Researcher: The target is a baseplate wedge subunit from Emdodecavirus.

Target sequence: MSSYFSNFPKIKYNDQVVRNIMLRVKILDKVKHDPYAYLPYTVKEGERAEDIAFYYYGSTEYIWLVFLSNKIIDPYFEWPLSENELFLSLAKKYRARAMADMNQTFMTDFEVFNWTMNEARTANIEYYQNGNLKMTPDTYSLSNIALEGWQPIRIFDVENERNENMRNIQLLNNSYAKLADDNIRNLLND

Starting minibinder: MRKRFSREEMVKIMRALYDLVDDQLELYYRVERGEPLTEEEYRELRELGEKFLELSDEMMRRYYER

Predicted structure:
Amino acid sequence: MSSYFSNFPKIKYNDQVVRNIMLRVKILDKVKHDPYAYLPYTVKEGERAEDIAFYYYGSTEYIWLVFLSNKIIDPYFEWPLSENELFLSLAKKYRARAMADMNQTFMTDFEVFNWTMNEARTANIEYYQNGNLKMTPDTYSLSNIALEGWQPIRIFDVENERNENMRNIQLLNNSYAKLADDNIRNLLND
Amino acid sequence: MRKRFSREEMVKIMRALYDLVDDQLELYYRVERGEPLTEEEYRELRELGEKFLELSDEMMRRYYER
């Protein structure tokens, strides 16, 4: 005896749970496979994923959609920091290196932060770059090649560029989300 | 009690969510192609959907606790 779900989705169902599951899976399919479903979005200063989920999708319950749309696996380290959060993060992360380089037993957060971009220091250089070419500071110091065109890329430059790149996310187009929104709302209102 | 949030635990949750997406899509594509699902496979699809929502709720709770 065949299940009356055997030709799903060709069979009309009154089972709200089944319908809601299939509609969510349709959204997940769009997330994975339709590049035209997305619009670029630039995360605002200090904006959090729950703010975007609430503003754009109408509920903080859709944070998973924001993360999955951007292939985020580690929400703590793959979400952009505000300017103040970046300042505090760098001051904490690089304190020991800055103190060792400056021969100090104490440095303020501001002093450590400024050290990460200090052009008079070399201990804050992460790599040297010339166009698409990169080399470590050790390799650079041992090189016999002409050094013209090689620029030092310091800790602040690396960390700030990474943080700014994380601000450029994508959101599922409101038109696709709106077509599924009535159905997502049914899933969430049961 | 004081919960110590672990980055590793959040990453495990996120990877599990992505795996659940793939599992649900596998069954969905069979249906879309017109392949019948058995009663057991239909039950599996429902269970996968419920696990996804439960794990999504857990992700949100841990994210707010950080």

Modeller: All structures and binding effects here are computed and would need confirming by experiment.

Researcher: What does R62V/Y63T do? In the binder's second helix, Arg62 grazes target Tyr76, while Tyr63 rests against target Phe67 and Pro75.

Modeller: Predicted binding is weaker, so the starting design remains the incumbent. The candidate has no reliable placement, but threonine may be too small to replace the aromatic ring.

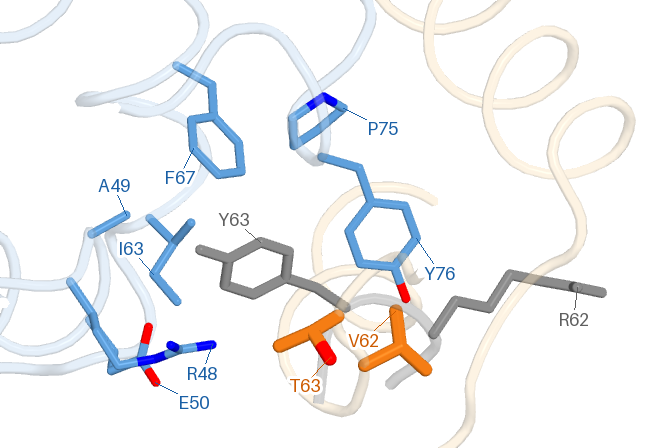
R62V/Y63T overlaid on the earlier pose near target Phe67, Pro75 and Tyr76, with old side chains gray, new ones orange and target residues blue. Only one of the repeated predictions is pictured each time, with dashes for its possible hydrogen bonds; some don't hold up in repeat predictions, and the text doesn't count them.

Researcher: And E35D/L45M? Binder loop residue Glu35 has no lasting contact, and Leu45, in the second helix, meets target Ile21 and Met22.

Modeller: It ranks worse and is dropped. Its position is uncertain, though flexible methionine might fit this hydrophobic patch less snugly.

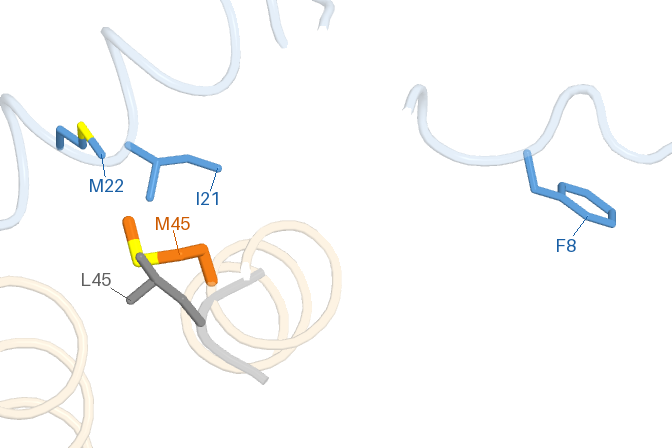
L45M beside target Phe8, Ile21 and Met22.

Researcher: What about M10E/R66Q? Met10, in the binder's first helix, touches target Pro75. Its terminal Arg66 touches target Tyr76, near the like-charged Arg48.

Modeller: The pair is predicted to diminish binding sharply, and no dependable pose emerges. Putting a charge against nonpolar proline is a plausible cost.

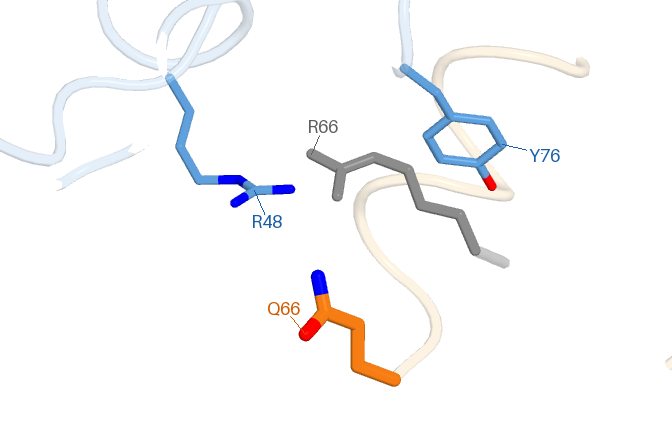
R66Q overlaid on the earlier pose near target Arg48 and Tyr76.

Researcher: Next is Y64R, late in the second helix, where the tyrosine lies against target Glu50.

Modeller: This is expected to help, and becomes the incumbent. Arg64 hydrogen-bonds to target Thr60 and touches Ile63. Elsewhere, binder Asp57 gains a salt bridge to target Arg185, while binder Gly49 loses a backbone hydrogen bond. Arginine's long reach and polar tip may suit this partly polar spot.

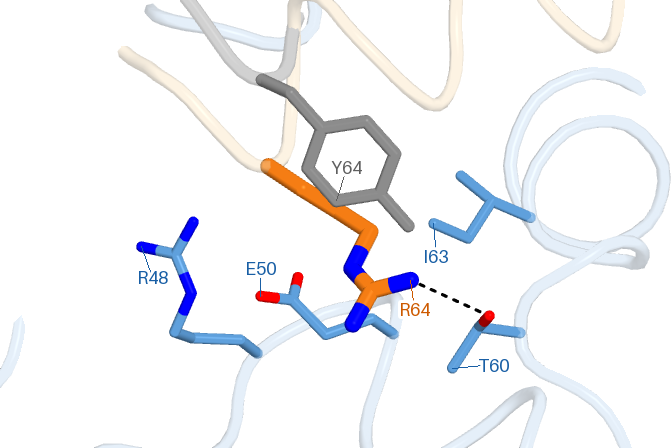
Y64R among target Glu50, Thr60 and Ile63.

Researcher: How does L45F/M60L fare? Leu45 contacts target Ile21 and Met22, and Met60, on the same helix, contacts target Thr60 and Glu61.

Modeller: Predicted binding is much stronger, and both mutations carry forward. Phe45 adds target Phe8 and Val25 to its partners, while Leu60 trades target Glu61 for Ile63. Fuller hydrophobic contact probably explains the gain, though either mutation could contribute.

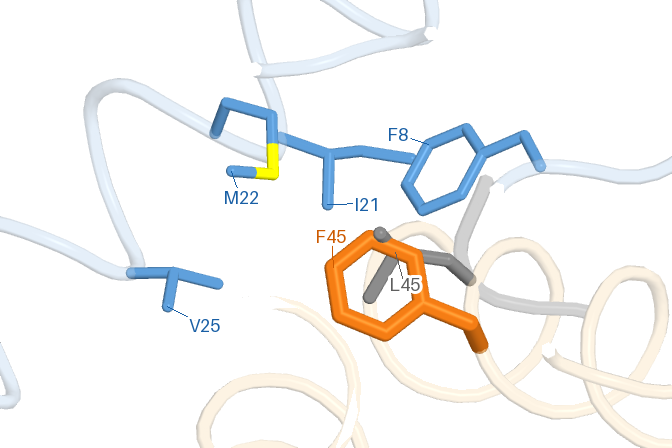
L45F with target Phe8, Ile21, Met22 and Val25.

Researcher: Consider Y29R/F52T. Tyr29, in the first helix, hydrogen-bonds to target Asp29 and His33. Phe52, in the second, nestles against target Arg24, Trp64 and Leu68.

Modeller: The candidate ranks far worse and cannot be placed with confidence. It removes aromatic rings from both helices, and threonine would probably leave a gap beside target Trp64.

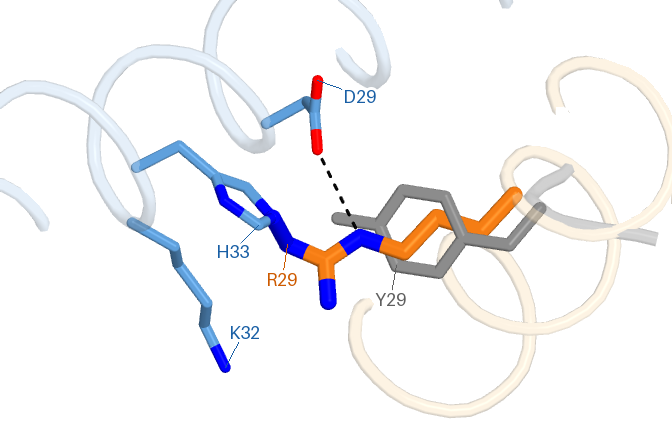
Y29R near target Asp29, Lys32 and His33.

Researcher: And P36Q/F52W? Binder loop residue Pro36 only brushes target Asn7, and Phe52 occupies that same site.

Modeller: This is computed to be strongly unfavorable. Gln36 finds no regular partner, and Trp52 keeps target Arg24 and Trp64 but loses Leu68. The larger ring may fit poorly, although losing proline could also loosen the loop.

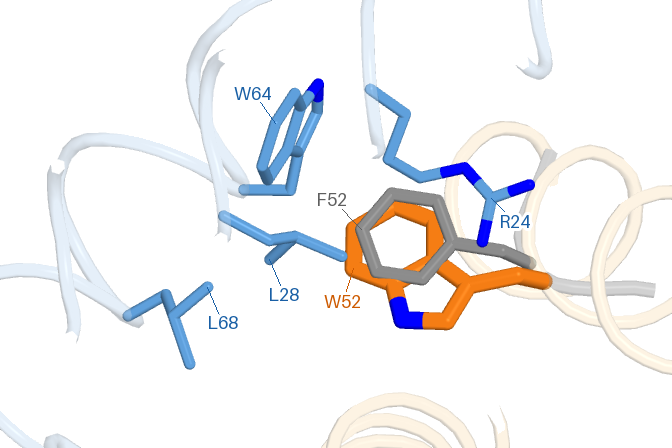
F52W among target Arg24, Leu28, Trp64 and Leu68.

Researcher: What happens with V31I/R46M? Val31, in the first helix, touches target Asn7 and Phe8, with a backbone hydrogen bond to Asn7. Arg46, in the second, touches target Val17.

Modeller: The pair is predicted to boost binding, giving a new incumbent. Ile31 makes no consistent contact, but Met46 spreads across target Tyr13, Val17, Val18 and Ile21. That greasy surface plausibly prefers an uncharged side chain, though neither mutation is isolated.

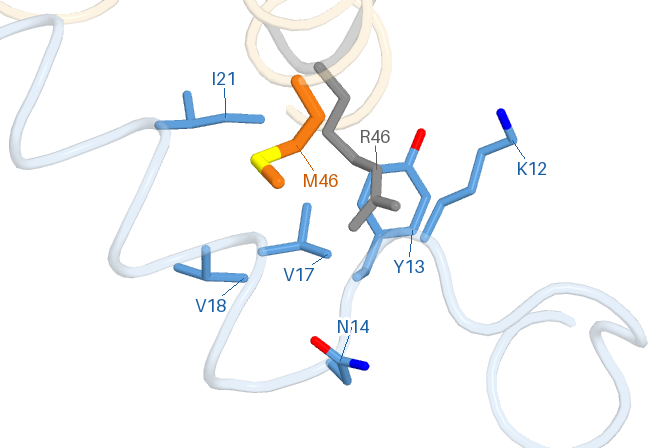
R46M beside target Tyr13, Val17, Val18 and Ile21.

Researcher: What about F45M alone? The binder's ring now covers target Ile21, Met22 and Val25.

Modeller: It is expected to hurt, so Phe45 stays. Methionine retains target Met22 and Val25 but misses Ile21. This single change suggests that a broad, rigid ring fills the patch better.

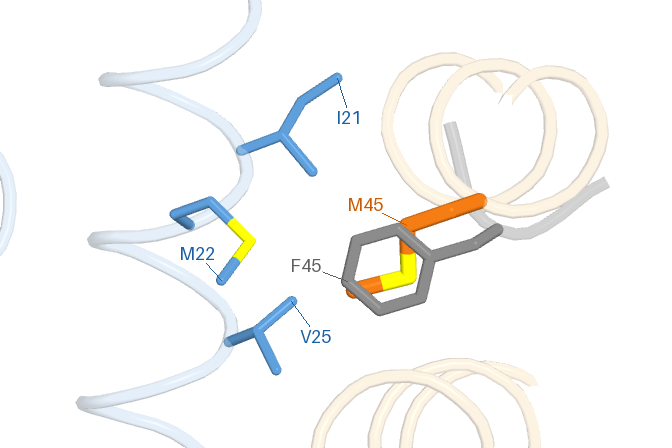
F45M with target Ile21, Met22 and Val25.

Researcher: Then R7K/S56K? Arg7, in the first helix, forms a salt bridge with target Asp74 and leans on Phe77. Ser56, in the second, touches target Trp64.

Modeller: Predicted binding is far weaker. Lys7 preserves the salt bridge but loses target Phe77, so charge alone may be insufficient. Lys56 still touches target Trp64, but its bulk may displace neighbors, since binder Met59 and Leu60 both lose contact area.

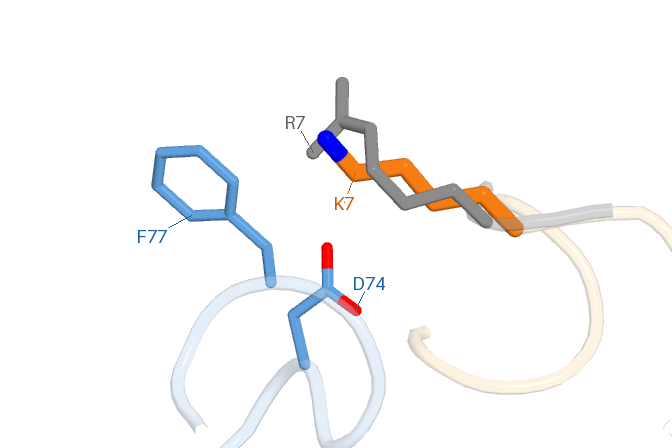
R7K near target Asp74 and Phe77.

Researcher: How about M46L? The binder's methionine spans target Tyr13, Val17, Val18 and Ile21.

Modeller: It ranks about the same, and the incumbent stands. Leucine reaches only target Val18 and Ile21, suggesting that a shorter hydrophobic side chain is adequate.

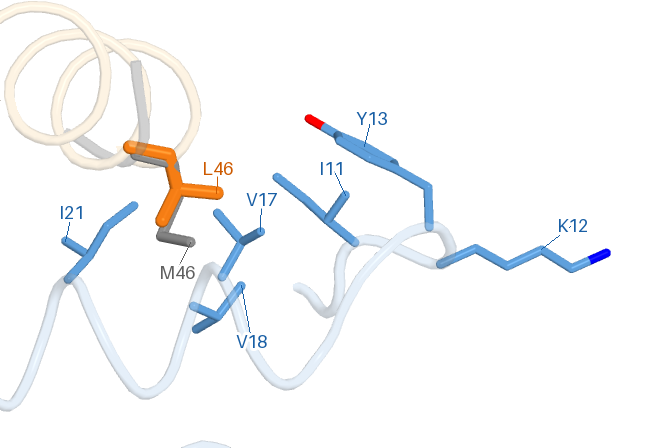
M46L beside target Tyr13, Val17, Val18 and Ile21.

Researcher: And E50V/R66V? Glu50, in the second helix, skims target Val17, Ile21 and Arg24, while binder Arg66 rests on target Tyr76.

Modeller: Predicted binding is essentially unchanged, so neither is kept. Val50 meets target Leu188, and Val66 still touches Tyr76. Neither original charge appears essential, unless opposing effects cancel.

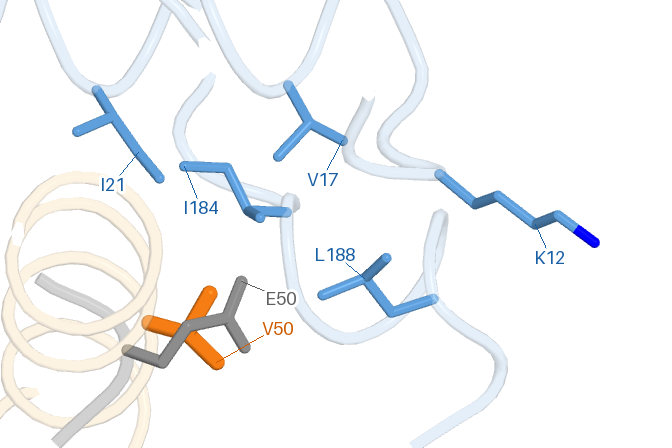
E50V near target Val17, Ile21 and Leu188.

Researcher: What does Y28F/M59R do? Tyr28, in the first helix, contacts target Met22, Val25 and Lys26. Met59, in the second, sits against target Ile63, Trp64 and Phe67.

Modeller: It is computed to be very unfavorable, and the binder shifts. Phe28 loses target Lys26, Arg59 moves to target Ile73, Asp74 and Pro75, and the first helix loses contacts with that loop. The hydrophobic site probably cannot accommodate arginine's charge.

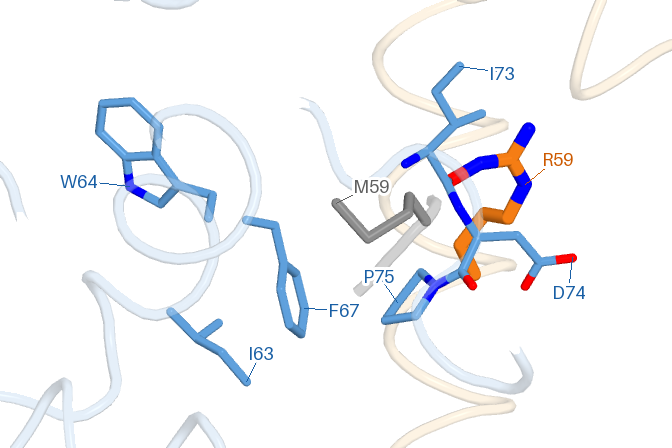
M59R with target Ile63, Trp64, Phe67, Ile73, Asp74 and Pro75.

Researcher: And F52E/R66H? Binder Phe52 contacts target Arg24, Leu28, Trp64 and Leu68, and binder Arg66 contacts target Tyr76.

Modeller: That ranks much worse, with no trustworthy pose. Since valine appears tolerated at binder position 66, the likelier cause is glutamate in a largely nonpolar site, even with target Arg24 nearby.

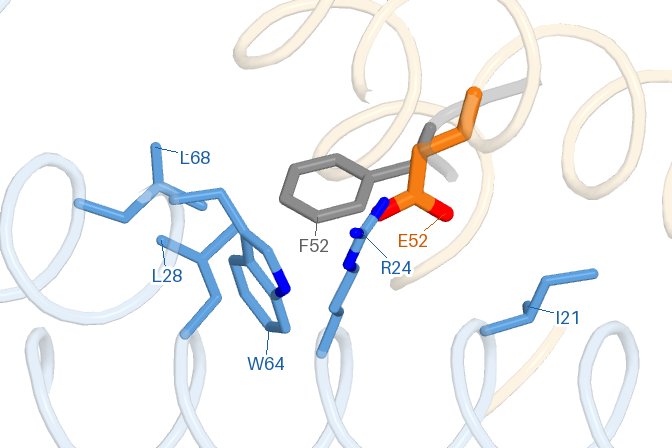
F52E among target Arg24, Leu28, Trp64 and Leu68.

Researcher: What about F45L/R64Y, restoring the starting residues? Phe45 covers target Ile21, Met22 and Val25, and Arg64 hydrogen-bonds to target Thr60.

Modeller: The reversal is expected to hurt greatly. Leu45 touches only target Met22. Tyr64 returns to target Glu50 and also bonds to Thr60, so that bond alone doesn't explain arginine's earlier advantage. Thinner hydrophobic coverage at binder position 45 probably contributes.

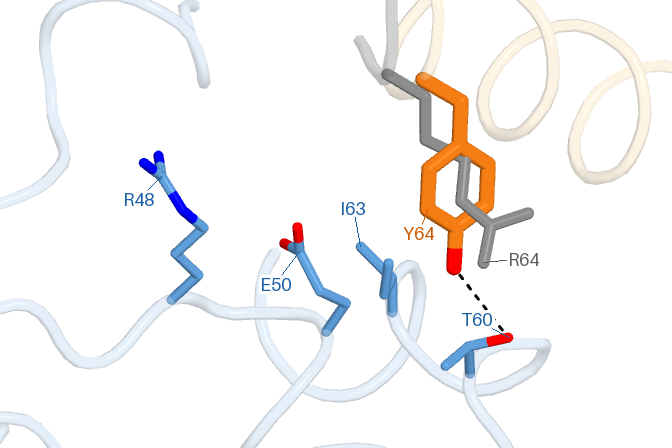
R64Y near target Glu50, Thr60 and Ile63.

Researcher: Which design is best overall?

Modeller: The one carrying V31I/L45F/R46M/M60L/R64Y, which ranks far better than the start and has a confidently predicted interface.

Final sequence: MRKRFSREEMVKIMRALYDLVDDQLELYYRIERGEPLTEEEYREFMELGEKFLELSDEMLRRYRER

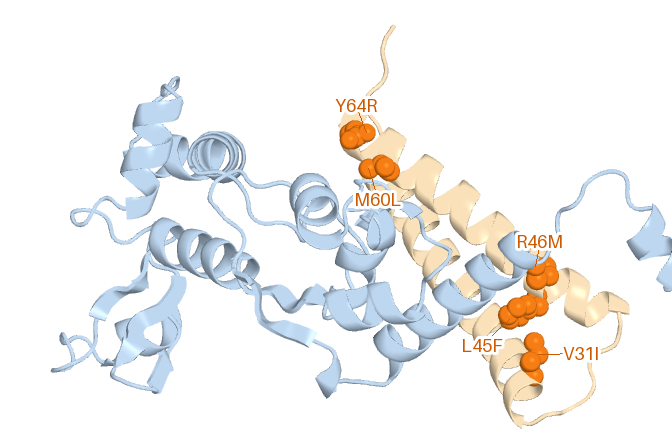
The final complex, with the target pale blue, the binder pale orange and changed side chains as orange spheres.

Researcher: What does this target want from a binder?

Modeller: The predictions favor hydrophobic coverage of its helices: phenylalanine at binder position 45 over target Ile21, Met22 and Val25, and methionine or leucine at 46 beside target Val18. Around target Trp64 and Phe67, they favor keeping binder Phe52, Met59, Tyr63 and a small residue at 56, though this evidence comes from paired mutations.

Arginine is preferred at binder position 64, and apparently at 7, where it meets both target Asp74 and Phe77. The modelled interface also uses binder Met10 against target Pro75 and binder Tyr29 against target Asp29 and His33, while binder positions 50 and 66 seem more forgiving. The predictions argue against charging the nonpolar contacts, shrinking the interface's aromatic rings, or enlarging Phe52 to tryptophan.